The starting design is a 92-residue helical minibinder, modelled against the strands and neighboring loops of a PaaI family thioesterase from Methylobacterium.

Target sequence: MDGADDGKIYGADIPFARLCGIEALEVVEGRTRLRLELGPQHGNNLGIAHGGILCTLLDIAMGTVARLTAGRPVVTLDMQTRFLSPGHGLLLAEGRVTRAGQSILFCDAEIRDEAGRVVATATGVFKPVGAAGGPGDKGPGDEGPGAEGSAGRG

Starting binder: SELEEELEEAEDELLDALEDVLDALAKDDDDFDDELIRKVAQYFSRYQQLLLGYEEEDGKKRIKEFKKKIRKRFKNYPKEDVDAFISAFFPQ

Predicted complex (target, then binder):
Amino acid sequence: MDGADDGKIYGADIPFARLCGIEALEVVEGRTRLRLELGPQHGNNLGIAHGGILCTLLDIAMGTVARLTAGRPVVTLDMQTRFLSPGHGLLLAEGRVTRAGQSILFCDAEIRDEAGRVVATATGVFKPVGAAGGPGDKGPGDEGPGAEGSAGRG
Amino acid sequence: SELEEELEEAEDELLDALEDVLDALAKDDDDFDDELIRKVAQYFSRYQQLLLGYEEEDGKKRIKEFKKKIRKRFKNYPKEDVDAFISAFFPQ
Repeated sequence: MDGADDGKIYGADIPFARLCGIEALEVVEGRTRLRLELGPQHGNNLGIAHGGILCTLLDIAMGTVARLTAGRPVVTLDMQTRFLSPGHGLLLAEGRVTRAGQSILFCDAEIRDEAGRVVATATGVFKPVGAAGGPGDKGPGDEGPGAEGSAGRG
Repeated sequence: SELEEELEEAEDELLDALEDVLDALAKDDDDFDDELIRKVAQYFSRYQQLLLGYEEEDGKKRIKEFKKKIRKRFKNYPKEDVDAFISAFFPQ
């Protein structure tokens, strides 16, 4: 590589995304786009994509678009996932905000394979963290880049 | 009819929990209580479990009727908020 690719997801450092090999693509029409080339490390005991990697990809897709929309890190409060077909090869995930707000955001996401087949879908509820307007708030710079998605919640 | 009574009770509980969420969304501030979403998720899970006691087509019809009940009950709340909840928690 030319040494400029730091493996970030739209400017956020998400160590689990790097571990999984998840890469960000250009935002298109308000949708975050992620890609993942599935390898043996992503497989379950049947040799197809583990449900966990699909959930990770969906959660990061939704959490990222929620973060970009809110202008602050977010955490996942709830996520509903459907597994629709086996995952193989190159996967493309897209996330979008379906309802934005200061209190919480609603998102959905889907994963498609190279043939355009829907592999999995999700909906989710996300809460911005880090203050936007209270006395004593430090501002957006106090949150680390890794606060979005379910990662980093205790 | 024990199942029917439990389902009606679950629907009422979910409507009450949703009212609390929708009231909080109307404020739309940083003080949103995470427990409101957890409670909705818990009641939704119970509702889904009860639907397993019905044939698949009956369950689908009941979900469709409950979505209508939600929209009617909360017709004076922002449509965007009601639609977002329905999309997030109910099967498509």

Every structure and effect on binding here comes from computation, not experiment. Residues belong to the binder unless marked as the target's.

L25 on helix 1 rests against target I104. In the following loop, D28 hydrogen-bonds to target Q102 and S103, D30 pairs with target R72, and F32 lies against target S103 and I104. Helix 2 sets D34 against target K127 and I37 against target L77, I104 and V125. Helix 4 spans target R99, F106, T123 and D78. Each candidate modifies the baseline, the best design so far.

## Candidate 1

In the I37V+F44L+S87V+F89M variant, predicted recognition of the target is poorer than in the baseline. The shorter V37 no longer reaches target I104, and M89 loses the ring's contact with target D78. Positions 44 and 87 stay marginal. Reduced packing is a plausible cause.

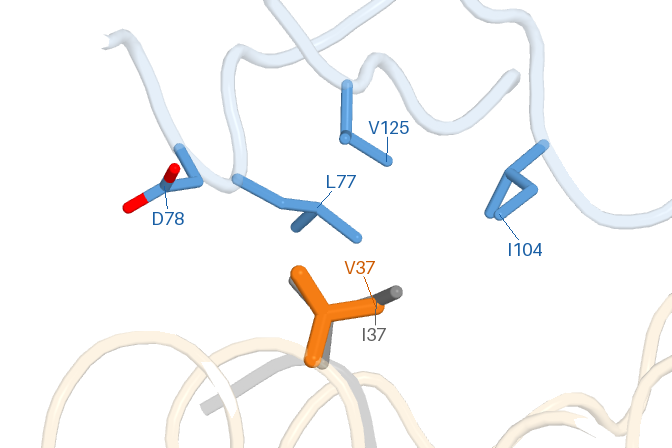
I37V near target L77, I104 and V125, with the old side chain gray, the new one orange and target residues blue. The close-ups each come from a single predicted structure, whose polar contacts are dashed; the text counts only contacts that most of the models share.

## Candidate 2

In silico, R38Y+D81N+A88T+F89W should raise affinity. Y38 finds target L77, where arginine had no lasting partner. The larger ring of W89 trades target D78 for Q80, F106 and V125, while T88 adds a backbone hydrogen bond to target Q80 and packing against target T123. At 81, the salt bridge to target R99 becomes a hydrogen bond. Broader coverage of the strands probably helps, though no replacement is isolated. All four enter the baseline.

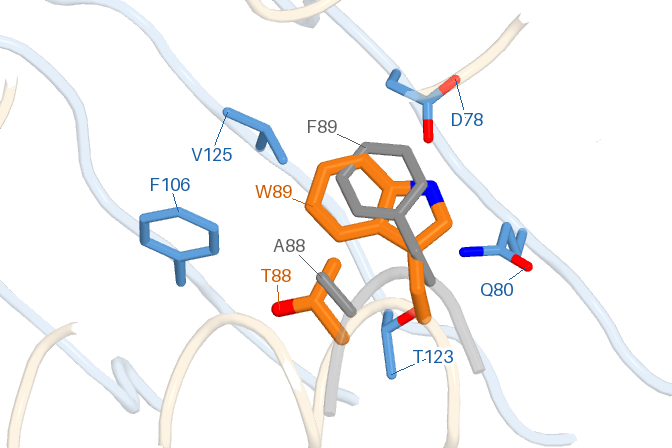
A88T+F89W beside target Q80, F106, T123 and V125.

## Candidate 3

Taken as a set, D34E+A41M+F85K+W89N is predicted to disfavor binding strongly. No reliable placement emerges. In the baseline, F85 and W89 both touch target F106, a nonpolar ring that lysine and asparagine would likely suit poorly.

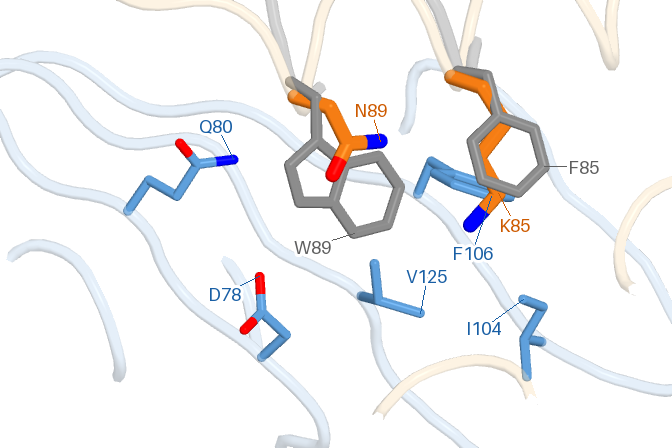
W89N+F85K laid onto the baseline pose, near target Q80, F106 and V125.

## Candidate 4

With F85V+S87H, computed recognition improves over the baseline. Serine only grazed the target, whereas histidine reaches target T123 and hydrogen-bonds to the carboxylate of target D108. The smaller V85 still meets target F106, and W89 gains a hydrogen bond to target D78. The added polar contacts may explain the gain. Both replacements carry forward.

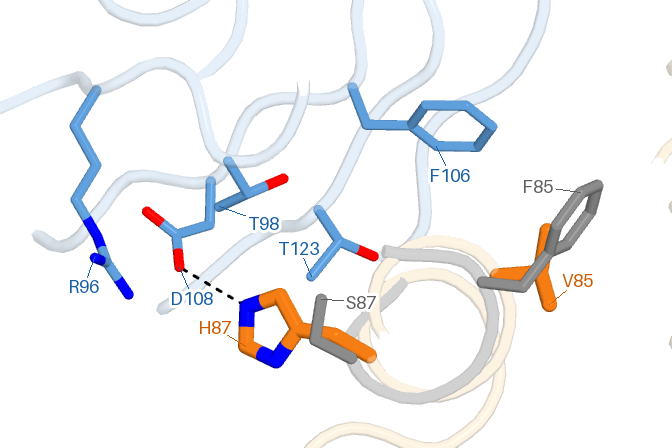
S87H+F85V near target F106, D108 and T123.

## Candidate 5

In the model, D34N+I37V+Y38S+N81K should sharply lower affinity. The bound arrangement is uncertain, but chemistry suggests liabilities. N34 lacks the charge that paired with target K127, V37 and S38 offer less bulk to target L77, and K81 would put a positive charge near target R99.

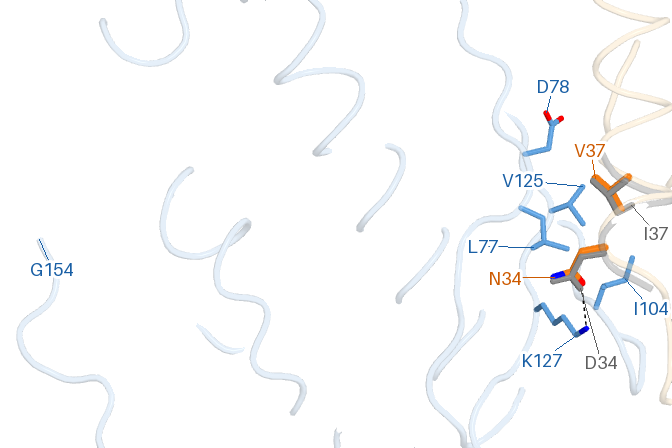
I37V+D34N with target L77, I104, V125 and K127.

## Candidate 6

Together, Y38R+E55D+T88Q+W89F appears to disfavor modelled binding heavily. Q88 adds hydrogen bonds to target D78, T123 and G124, yet R38 and F89 only skim the surface their predecessors covered. The salt bridges from D28 to target R99 and D34 to target K127 also disappear. Extra hydrogen bonds seem unable to repay these losses.

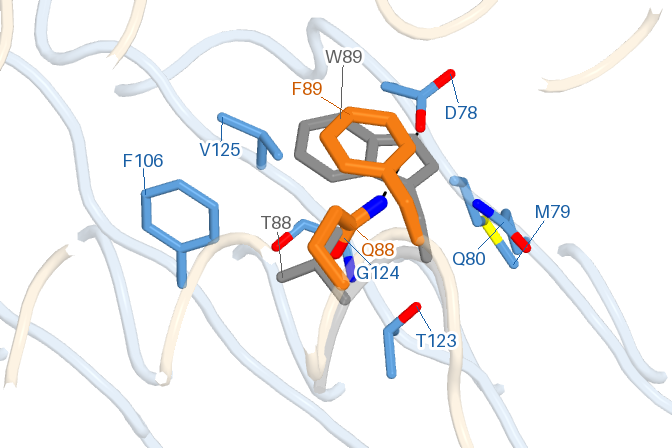
T88Q+W89F among target D78, Q80, F106, T123 and G124.

## Candidate 7

In the F32Y+F44H+E80I+A84R variant, predicted recognition is far poorer than in the baseline. With no dependable pose, the cause stays open. A84 sat against target R99 and F106, where a long, positive arginine could bring crowding and repulsion. Y32 also adds a hydroxyl to a ring that lay against target I104.

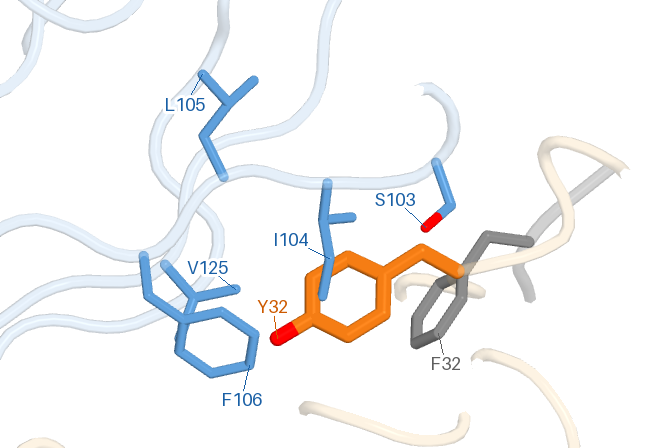
F32Y laid onto the baseline pose, near target S103 and I104.

## Candidate 8

In silico, D23E+E35N should leave affinity essentially unaltered. Neither position holds a lasting target contact before or after, which fits the result. The baseline is kept.

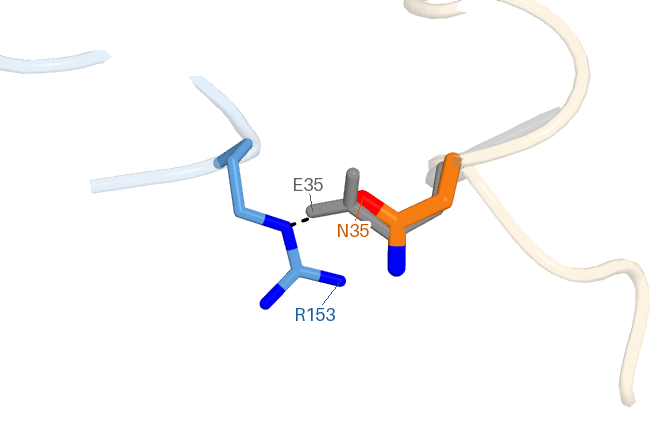
E35N with target R153.

## Candidate 9

As a group, D28W+D29G+Y38F+F44L is expected to disfavor binding strongly. W28 lies against target R99, A100 and G101, but forfeits aspartate's salt bridge to target R99 and hydrogen bonds to target Q102 and S103. New backbone bonds from G29 and D30 to target S103 apparently cannot compensate. F38 retains target L77, while L44 only brushes target Q80.

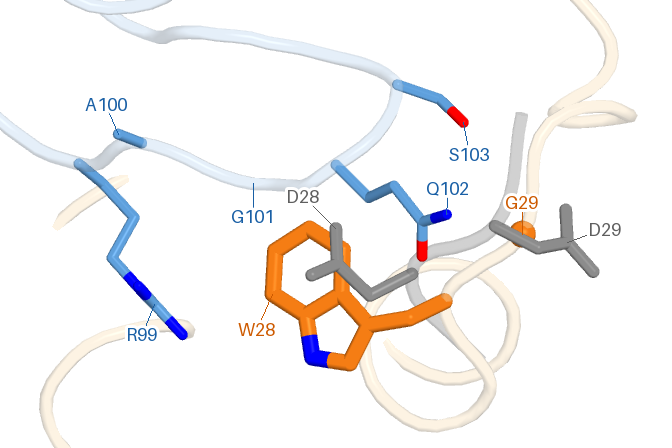
D28W+D29G along target R99 through S103.

## Candidate 10

With L14I+Q48N, computed recognition roughly equals that of the baseline, which stays. Position 14 makes no steady contact, and N48 loses only a glancing approach to target Q80 and R82. D30 also releases target R72, and F44 loses its packing on target Q80, suggesting that both contacts are dispensable.

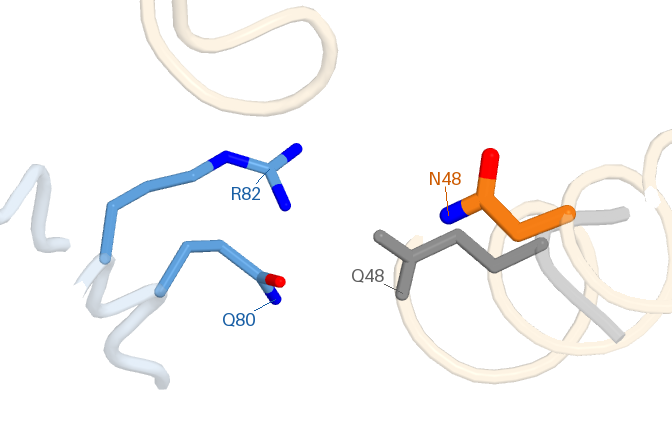
Q48N near target Q80 and R82.

## Candidate 11

By calculation, F66M+F74Y should not appreciably alter affinity. Both positions lie on helix 3, off the interface. Packing of L25 on target R99 and H87 on target T123 lapses without evident cost. Neither replacement is kept.

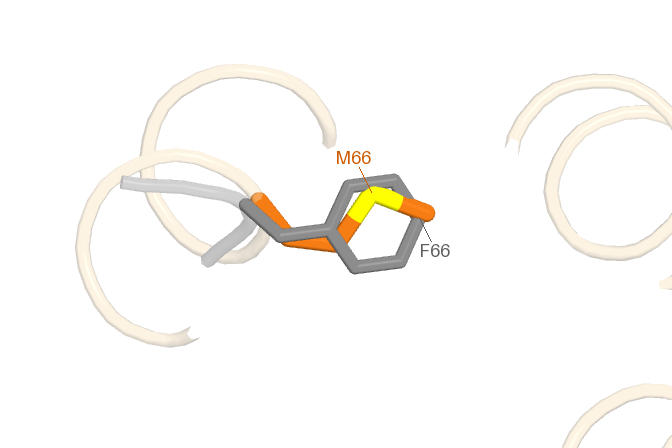
F66M, with no target residue close enough to draw.

## Candidate 12

Taken together, D30Y+D34K+Y38R+F44W is predicted to disfavor binding greatly. Y30 loses the salt bridge to target R72, K34 loses the one to target K127, and R38 leaves target L77, though W44 still meets target Q80. The binder shifts, and D28 parts from target R99. Reversing the charge that faced target K127 is a likely contributor.

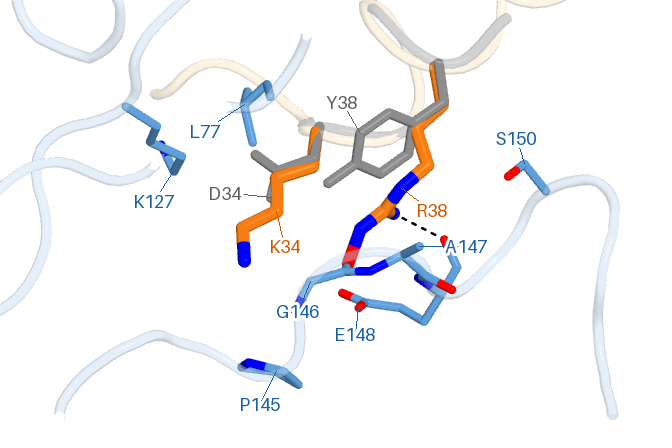
D34K+Y38R with target L77, K127 and E148.

## Candidate 13

In the L25K+D29Q variant, expected recognition falls far below the baseline. The binder cannot be placed with confidence. D29 was peripheral, whereas L25 nestled against target I104 and F106, so a charge on that nonpolar patch is the likelier problem.

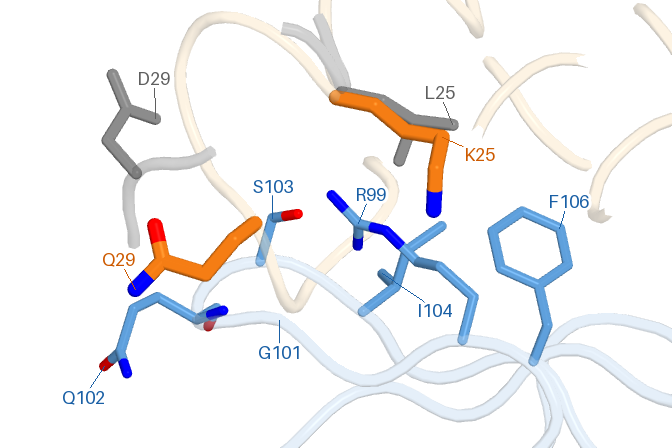
L25K+D29Q laid onto the baseline pose, near target R99, S103, I104 and F106.

## Candidate 14

In silico, D28Q+A84M should lower affinity substantially. The longer, neutral Q28 keeps none of aspartate's contacts, and nearby L25 and F32 lose target I104 and S103, respectively. M84 still touches target R99 and F106, which points suspicion toward position 28.

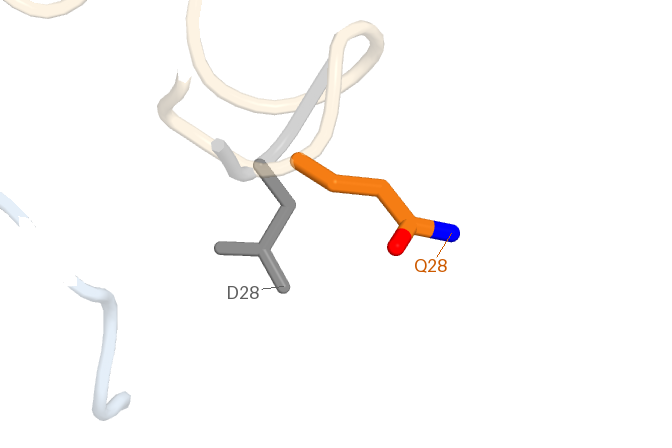
D28Q, with the old binder laid onto the new pose and no target residue close enough to draw.

## Candidate 15

In combination, F32Y+Y38I+N81D+H87R appears to disfavor computed binding strongly. R87 gives up the hydrogen bond to target D108 and approaches target R96, probably inviting repulsion. Y32 keeps only target I104, and I38 exchanges target L77 for R153. D81 regains its salt bridge to target R99, but D28 loses its own.

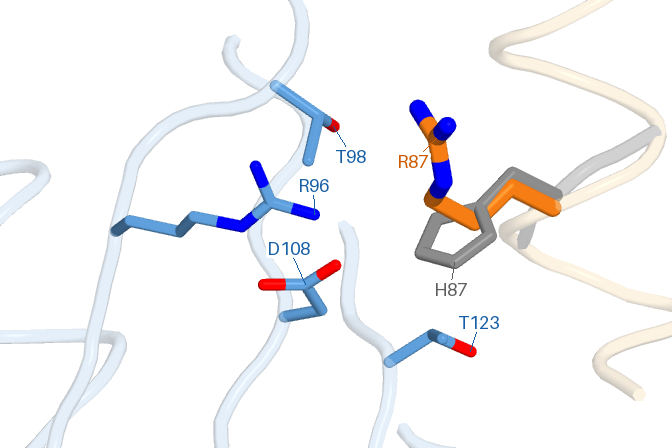
H87R among target R96, T98, D108 and T123.

## Candidate 16

With A41V+E80K, predicted recognition is poorer than in the baseline. V41 gains packing against target D78, but K80 scarcely reaches target R99, where glutamate lay, perhaps because like charges repel. D28 also loses its hydrogen bonds to target S103.

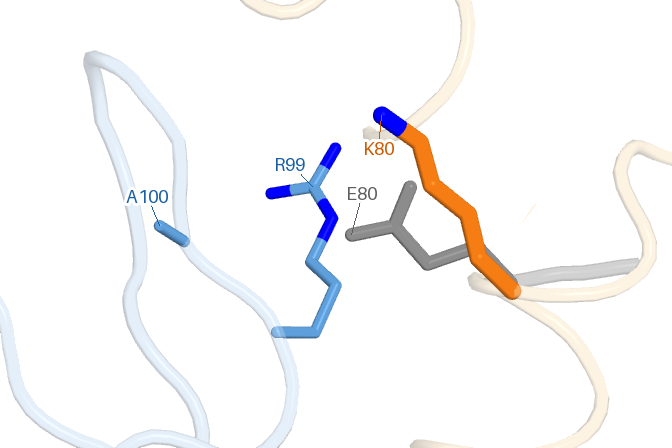
E80K near target R99 and A100.

## The resulting design

The best design is candidate 4, which carries R38Y+D81N+F85V+S87H+A88T+F89W. It is predicted to bind far better than the start, with a confidently modelled interface.

Final binder: SELEEELEEAEDELLDALEDVLDALAKDDDDFDDELIYKVAQYFSRYQQLLLGYEEEDGKKRIKEFKKKIRKRFKNYPKENVDAVIHTWFPQ

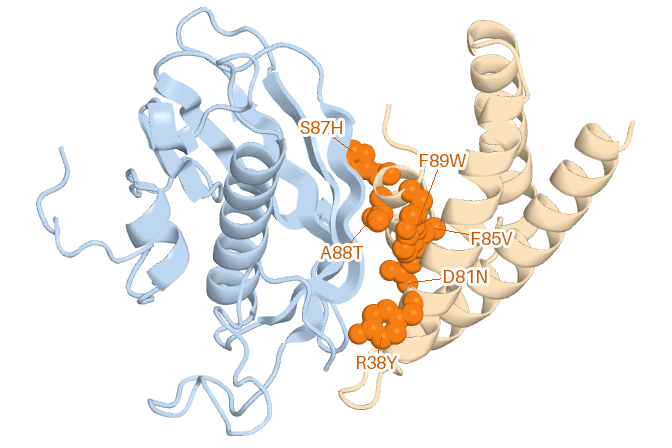
The final complex, with the target pale blue, the binder pale orange and side chains that differ from the start as orange spheres.

## What this target wants

Because replacements always came in groups, preferences at single positions are inferences. The predictions favor nonpolar cover over target L77, I104, F106 and V125: aliphatic L25 and I37, aromatic F32 and Y38, compact A84 and V85, and the broad ring of W89.

Around that patch, they favor matched polar groups. Short, acidic D28 engages target R99, Q102 and S103, and D34 pairs with target K127. On helix 4, N81 hydrogen-bonds to target R99, H87 to target D108, the T88 backbone to target T123, and W89 to target D78.

Mild changes off the interface appear tolerated, as does losing the salt bridge to target R72. The predictions favor avoiding charged or small polar groups on the nonpolar patch, positive side chains facing target R96, R99 or K127, and any exchange that sacrifices the polar contacts of D28.